# Tuning a minibinder against RaiA, side chain by side chain

The target was the ribosome-associated translation inhibitor RaiA from Psychrilyobacter.

Target sequence: MRTIIRGRHLEVTEGIRNYAEKRFGKLETYFNNIDETEVVLKYEDKKVYGVEVIVNTKGNKYIAKTKGGELYAEIDRAKEKIKGVLTKEKKKIIDGKREEKIENE

Starting minibinder sequence: MTEAQRQREIRAYRMLISFDTRLLREKQQEAQQAQGEEREEVLFEIRDTQEILADSKEMLRRLQ

Computed backbone of the complex, before any changes:
């Protein structure tokens, strides 16, 4: 898995990059078919920060977005949100395989 | 590294340490009330946060 951290209207310091890489690098613990995770850290005006997470798998793309007044809190919230999306998709894949197997009997 | 860049890194690590210290306390309280698999996940997150804090404090020490 490859993790890419980008900034928009916000300097991505070494501290910010290292934190985001460590937090999002753990996504493969929950979903093992991730090819790339891209995290965009944004300053959106008036002390509002945004975080957008884009997870690419083979054939699928999953997105989570958060915004709020504290960058590190929004990074954590975005990580929890995308973890929930991936967990839900994992359940769909498992359930779909069971249904397909039954139909092919 | 310029002095301006060094000061921005110091500020970033201080903010990180402040947030994760707060997060660690919250997860430790959560672990006291969690059971089974939920508790094990929270304990894993506590260890992970502790490692990030230790690394970040060392980086801050080196910058100062």
């Amino acid at each position: 898995m490859r993790t890419i951290i980008r900034g928009r209207h916000l300097e991505v310091t070494e501290g910010i990059r290292n934190y985001a890489e460590k937090r999002f690098g753990k996504l493969e613990t929950y979903f093992n078919n991730i090819d790339e995770t891209e995290v965009v850290l944004k300053y959106e005006d008036k002390k509002v920060y945004g975080v957008e997470v884009i997870v690419n798998t083979k054939g699928n793309k999953y997105i989570a977005k958060t915004k709020g007044g504290e960058l590190y809190a929004e990074i954590d919230r975005a990580k929890e949100k995308i973890k929930g999306v991936l967990t839900k998709e994992k359940k769909k894949i498992i359930d779909g395989k069971r249904e397909e197997k039954i139909e092919n009997e | 590294m310029t002095e301006a860049q060094r000061q921005r890194e110091i500020r970033a690590y201080r903010m990180l340490i402040s947030f994760d210290t707060r997060l660690l306390r919250e997860k430790q309280q959560e672990a006291q009330q969690a059971q089974g698999e939920e508790r094990e996940e929270v304990l894993f997150e506590i260890r992970d946060t502790q490692e990030i804090l230790a690394d970040s404090k060392e980086m801050l020490r080196r910058l100062q």

All structures and binding effects described here came from computed predictions, not measurements.

## The face that meets target Y19 and Y72

Round 1 examined the binder mutations L16Y and I52Q, and the result was a loss in predicted binding relative to the starting design. Binder L16, on helix 1, had rested against target Y19 and Y72, while I52, on helix 2, lay against target Y19, K22 and R23. The variant could not be placed reliably on the target. Tyrosine may have crowded the site, or glutamine may have been too polar, but their effects could not be separated.

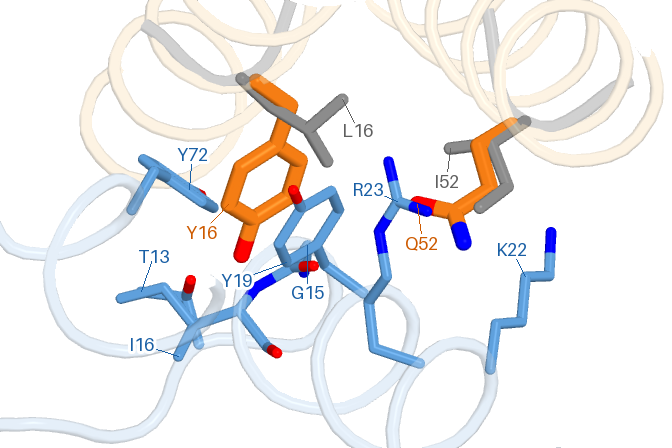
L16Y and I52Q laid onto the earlier pose, with old side chains in gray, new ones in orange and target residues, including Y19, K22, R23 and Y72, in blue. Throughout, dashed lines are the polar contacts of just the one model drawn; the text follows the consensus of the predictions, so the two can differ.

## Helix 1 along the target surface

Round 2 concerned E9D, and predicted binding worsened. Binder E9 had touched target T13 and E14 and hydrogen-bonded to the backbone of E14 and G15. With aspartate, no dependable pose emerged. Aspartate keeps the charge but is one carbon shorter, so reach to that backbone probably mattered.

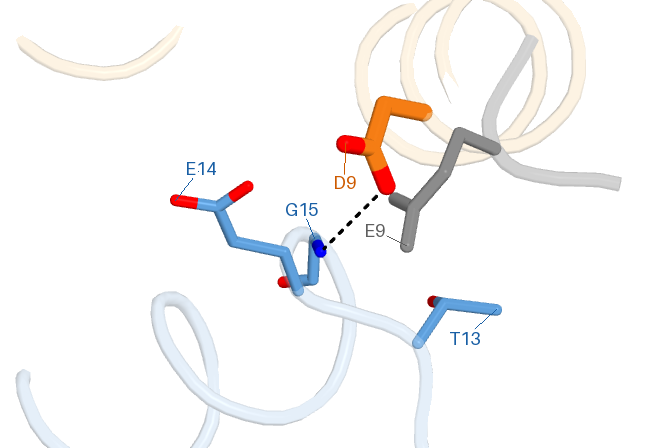
E9D beside target T13, E14 and G15.

The R8G variant of round 3 was predicted to bind worse. Binder R8 had lain against target E11 and formed a salt bridge with it, and the variant's placement was uncertain. Glycine removes the charged side chain and also tends to loosen a helix, and either could have contributed.

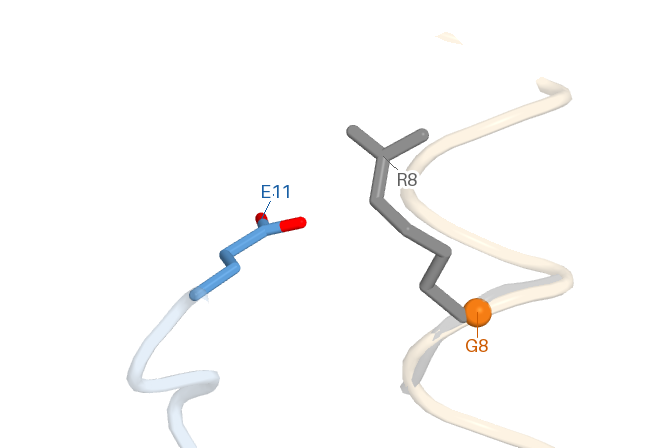
R8G laid onto the earlier pose, near target E11.

In round 4, R8A together with E9D weakened predicted affinity. No convincing complex was found. Alanine suits a helix but cannot pair with target E11. Since E9D had already been unfavorable alone, this round said little about alanine itself.

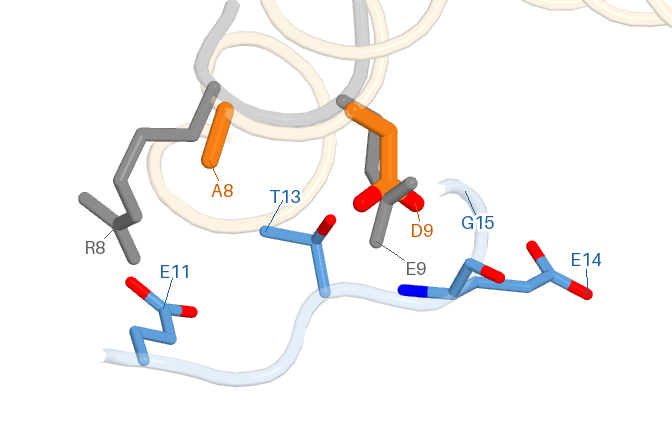
R8A and E9D laid onto the earlier pose, near target E11, T13, E14 and G15.

Round 5 tested E9S, and the result was a predicted loss against the current lead, still the starting design. Serine removed a negative charge that had sat near target E14, yet the binder found no clear pose. As with aspartate, the side chain was probably too short to keep the hydrogen bonds to the target backbone.

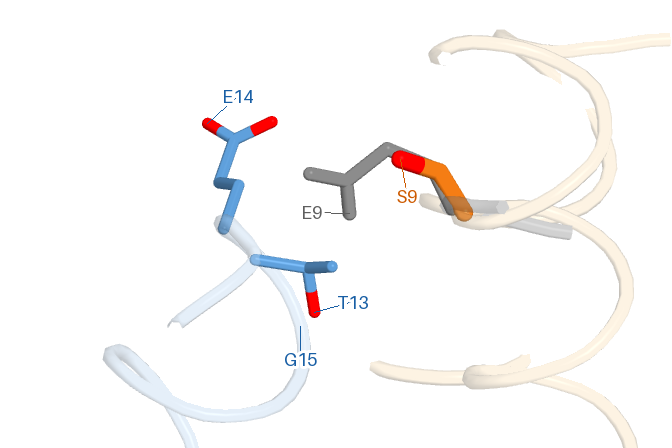
E9S laid onto the earlier pose, near target T13, E14 and G15.

The mutation in round 6 was F19G, and modelled binding declined. The ring of binder F19 had covered target Y72, A73 and D76, and without it the binder's position was unresolved. Glycine presumably left that patch bare.

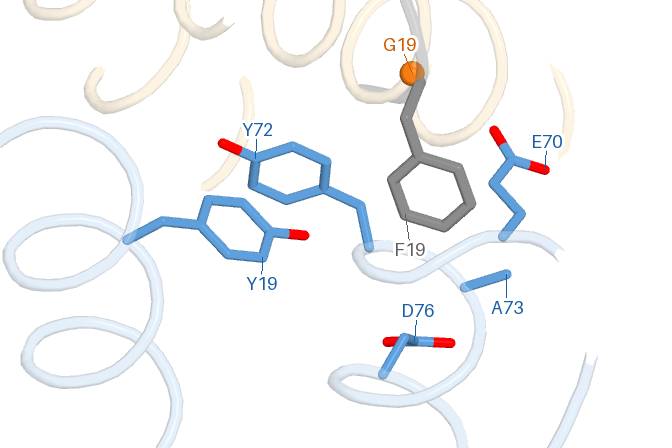
F19G laid onto the earlier pose, near target Y72, A73 and D76.

The F19L variant of round 7 was also predicted to bind worse, and it too lacked a reliable pose. Leucine is hydrophobic but smaller and branched, which suggested that the patch around target Y72 favored the broad, flat surface of a ring.

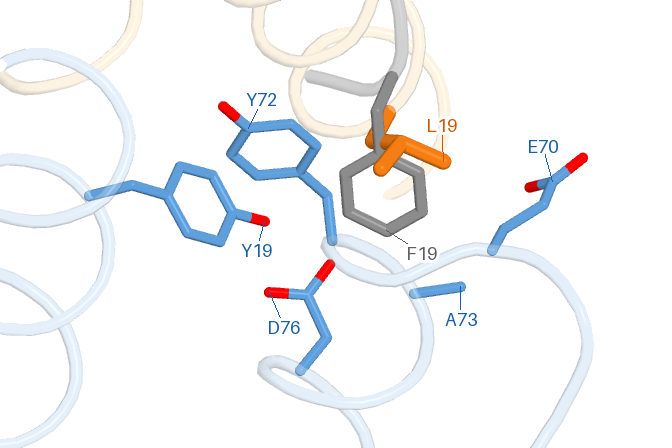
F19L with target Y19, E70, Y72, A73 and D76.

In round 8, A12V greatly improved predicted affinity and became the current lead. Binder A12 had made a backbone hydrogen bond to target Y72, whereas valine nestled against target G15 and I16. Its two extra methyl groups probably filled space that alanine had left open.

Other contacts shifted too. Binder E9 traded packing against target T13 for a hydrogen bond to it, and binder F44 met target T29. Binder R8 stopped lying against target E11 but kept the salt bridge.

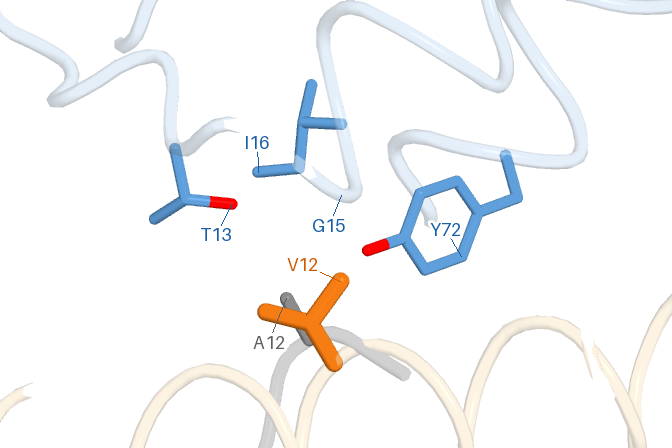
A12V among target T13, G15, I16 and Y72.

## Around target G15, N18 and K22

Round 9 examined R8N with D55K, and the result was a large predicted loss relative to the current lead. Binder R8 had paired with target E11 and touched T13, while binder D55 had formed a salt bridge with target K22. The variant gave no trustworthy pose. Asparagine removed one charge, and lysine would have set a positive charge beside another. Both were plausible causes, but neither was isolated.

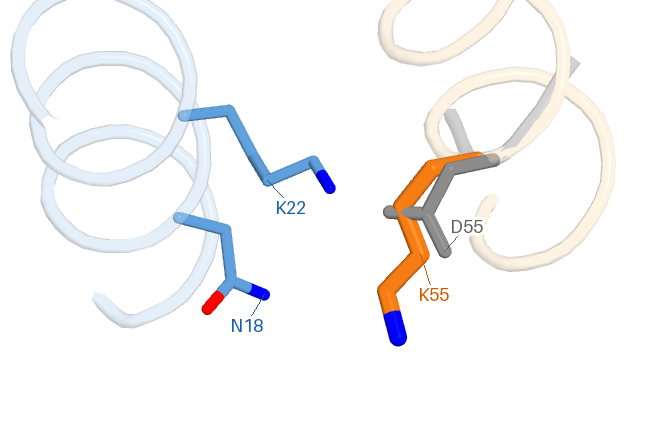
D55K near target N18 and K22.

Round 10 concerned Y13L, and predicted binding fell. Binder Y13 had lain over target G15, which leucine only grazed, and a new contact between binder M59 and target N18 did not compensate. Glycine leaves a flat stretch of helix exposed, and a ring probably covered it better.

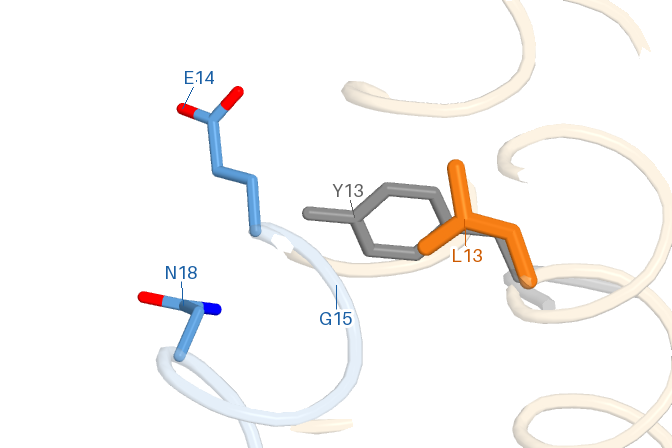
Y13L near target E14, G15 and N18.

## The charged surface at target K83 and R23

The E45G variant of round 11 was predicted to bind worse. Binder E45, on helix 2, had formed a salt bridge with target K83 while sitting near the like-charged target E80. Glycine made no lasting contact. The attraction may have outweighed the repulsion, or glycine may have destabilized the helix.

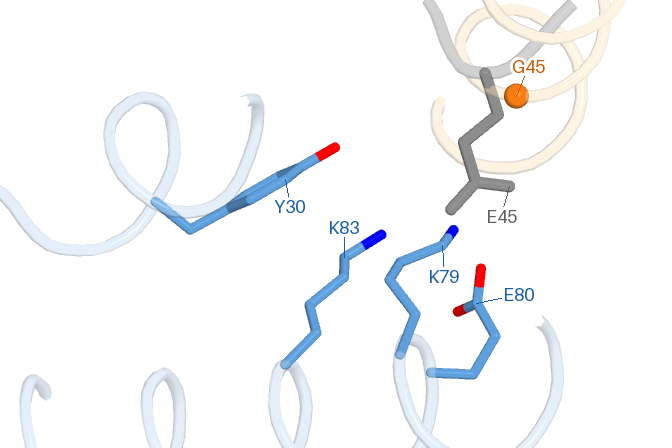
E45G near target Y30, K79, E80 and K83.

In round 12, T49E sharply weakened predicted affinity. Binder T49, on helix 2, had hydrogen-bonded to target R23, and glutamate formed a salt bridge there instead. However, binder D48 lost its own bridge to that arginine, and binder L23 came away from target D76. With binder D20 and D48 already nearby, another acid may have overcrowded the site with negative charge. A new salt bridge has to be weighed against what it displaces.

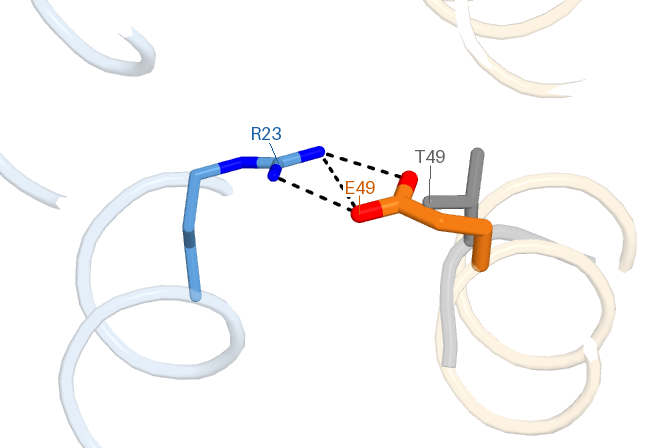
T49E beside target R23.

Round 13 tested D20F, and the result was a large predicted loss. Binder D20, on helix 1, had touched and hydrogen-bonded to target Y19 and paired with target R23. The variant could not be positioned with confidence. Phenylalanine can make neither polar bond, and its bulk may also have fitted poorly.

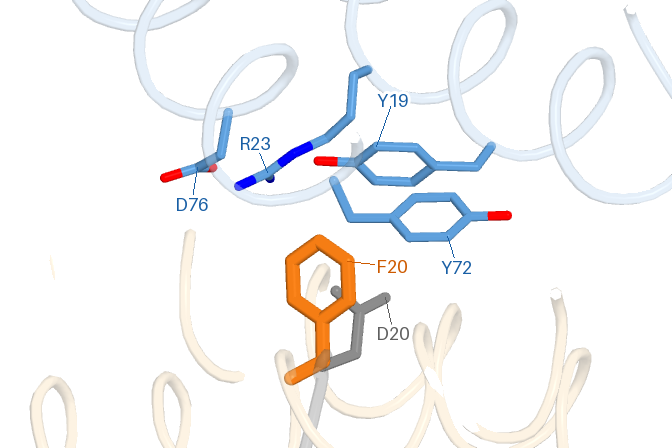
D20F among target Y19, R23, Y72 and D76.

## Helix 2 opposite target T29 and Y30

Round 14 combined F44L and M59Q, and predicted binding improved, so both joined A12V in the current lead. Binder F44 had leaned on target T29, whereas leucine settled against target Y30. Neither methionine nor glutamine at binder position 59 held a steady contact.

Binder D48 gained a hydrogen bond to target Y30, and binder D55 gained one to target N18. Salt bridges were lost from binder E41, D48 and D55 to target K83, R23 and K22, respectively. A better fit of helix 2 may have outweighed those losses, but neither mutation could be credited alone.

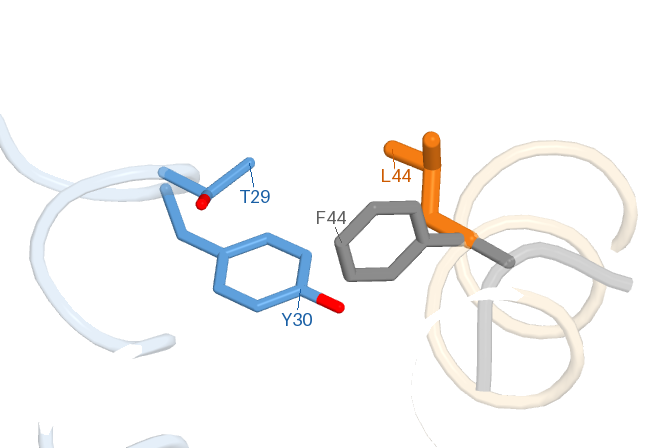
F44L beside target T29 and Y30.

## The patch around target Y72

The F19L variant, made on the new lead in round 15, was predicted to bind far worse. Where binder F19 had covered target Y72, A73 and D76, leucine only brushed target Y19, Y72 and D76. Binder V12 also lost contact with target I16, although binder Y13 gained a hydrogen bond to target N18. This supported the inference from round 7 that leucine could not fill the ring's place.

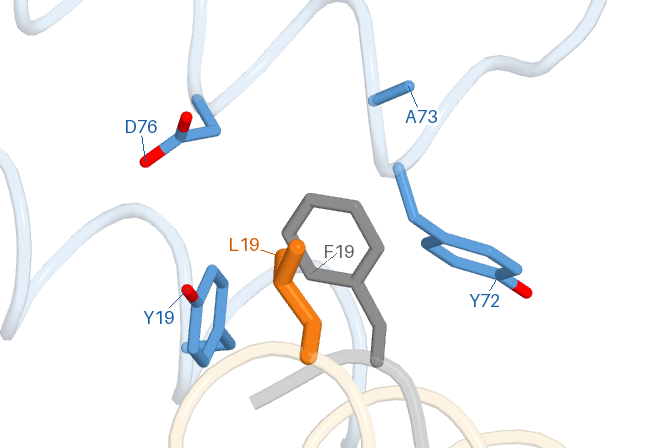
F19L among target Y19, Y72, A73 and D76.

In round 16, M15H with D55G greatly weakened predicted affinity. Histidine at binder position 15 still lay against target Y72, as methionine had. Glycine at position 55 gave up the hydrogen bond to target N18 and scarcely reached target K22. A like-charge approach between binder K27 and target K79 also disappeared. The visible losses were at position 55, but a cost from histidine could not be excluded.

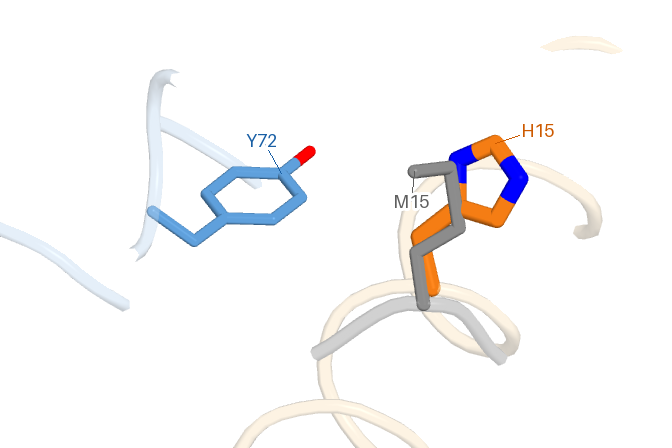
M15H beside target Y72.

Round 17 examined L16A, and the result was a predicted gain over the current lead, so the mutation was kept. Like leucine, alanine touched target Y19 and Y72. Binder V12 gained a backbone hydrogen bond to target Y72, binder Y13 hydrogen-bonded to target N18, and binder D48 settled against target Y30 while losing a salt bridge to target K26. Binder K27 no longer sat close to target K79.

The smaller side chain may have let helix 1 seat more closely. That reading also fitted the loss with bulky tyrosine in round 1, although I52Q had clouded that comparison.

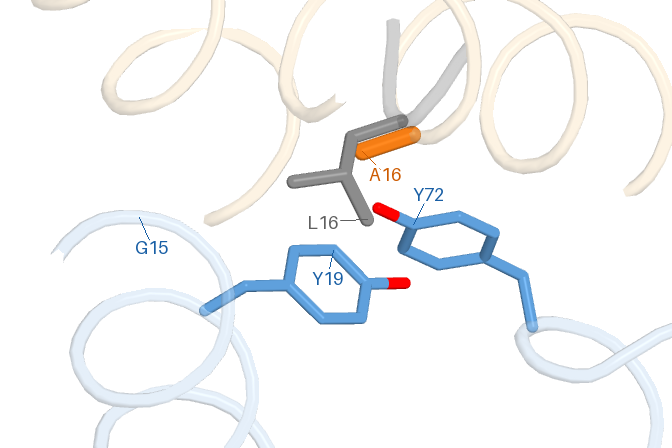
L16A among target G15, Y19 and Y72.

## The whole interface

The best design carried A12V, L16A, F44L and M59Q. It was predicted to bind far better than the start, and its interface was modelled with confidence.

Final sequence: MTEAQRQREIRVYRMAISFDTRLLREKQQEAQQAQGEEREEVLLEIRDTQEILADSKEQLRRLQ

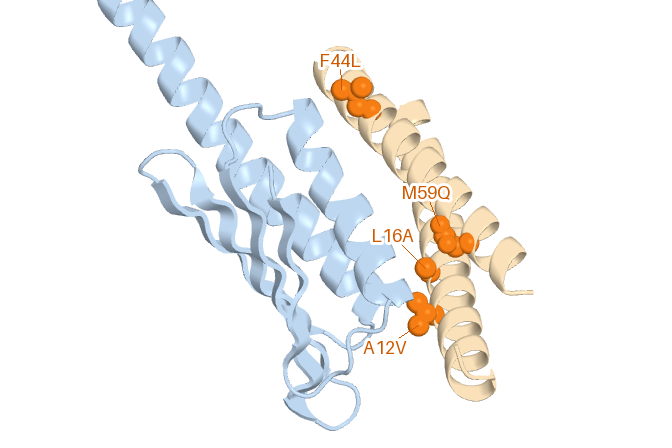
The final complex, with the target in pale blue, the binder in pale orange and the side chains that differ from the start as orange spheres.

On binder helix 1, the predictions favored side chains sized to their sites: valine at 12 against target G15 and I16, alanine at 16 against target Y19 and Y72, and aromatic rings at 13 and 19 over target G15 and the Y72 patch. They also favored glutamate at 9, long enough to reach the target backbone, and aspartate at 20 to engage target Y19 and R23.

On helix 2, they favored glutamate at 45 opposite target K83 and neutral threonine at 49 beside target R23. Leucine at 44 against target Y30, isoleucine at 52 against target Y19, and aspartate at 55 near target N18 and K22 were supported only by paired mutations. Arginine at binder position 8 was preferred to glycine early on, but made no steady contact in the final model.

The predictions argued against shortening position 9, replacing the rings at 13 or 19 with leucine, putting a bulky hydrophobic residue at 20, adding another acid beside target R23, and substituting glycine for side chains that touch the target.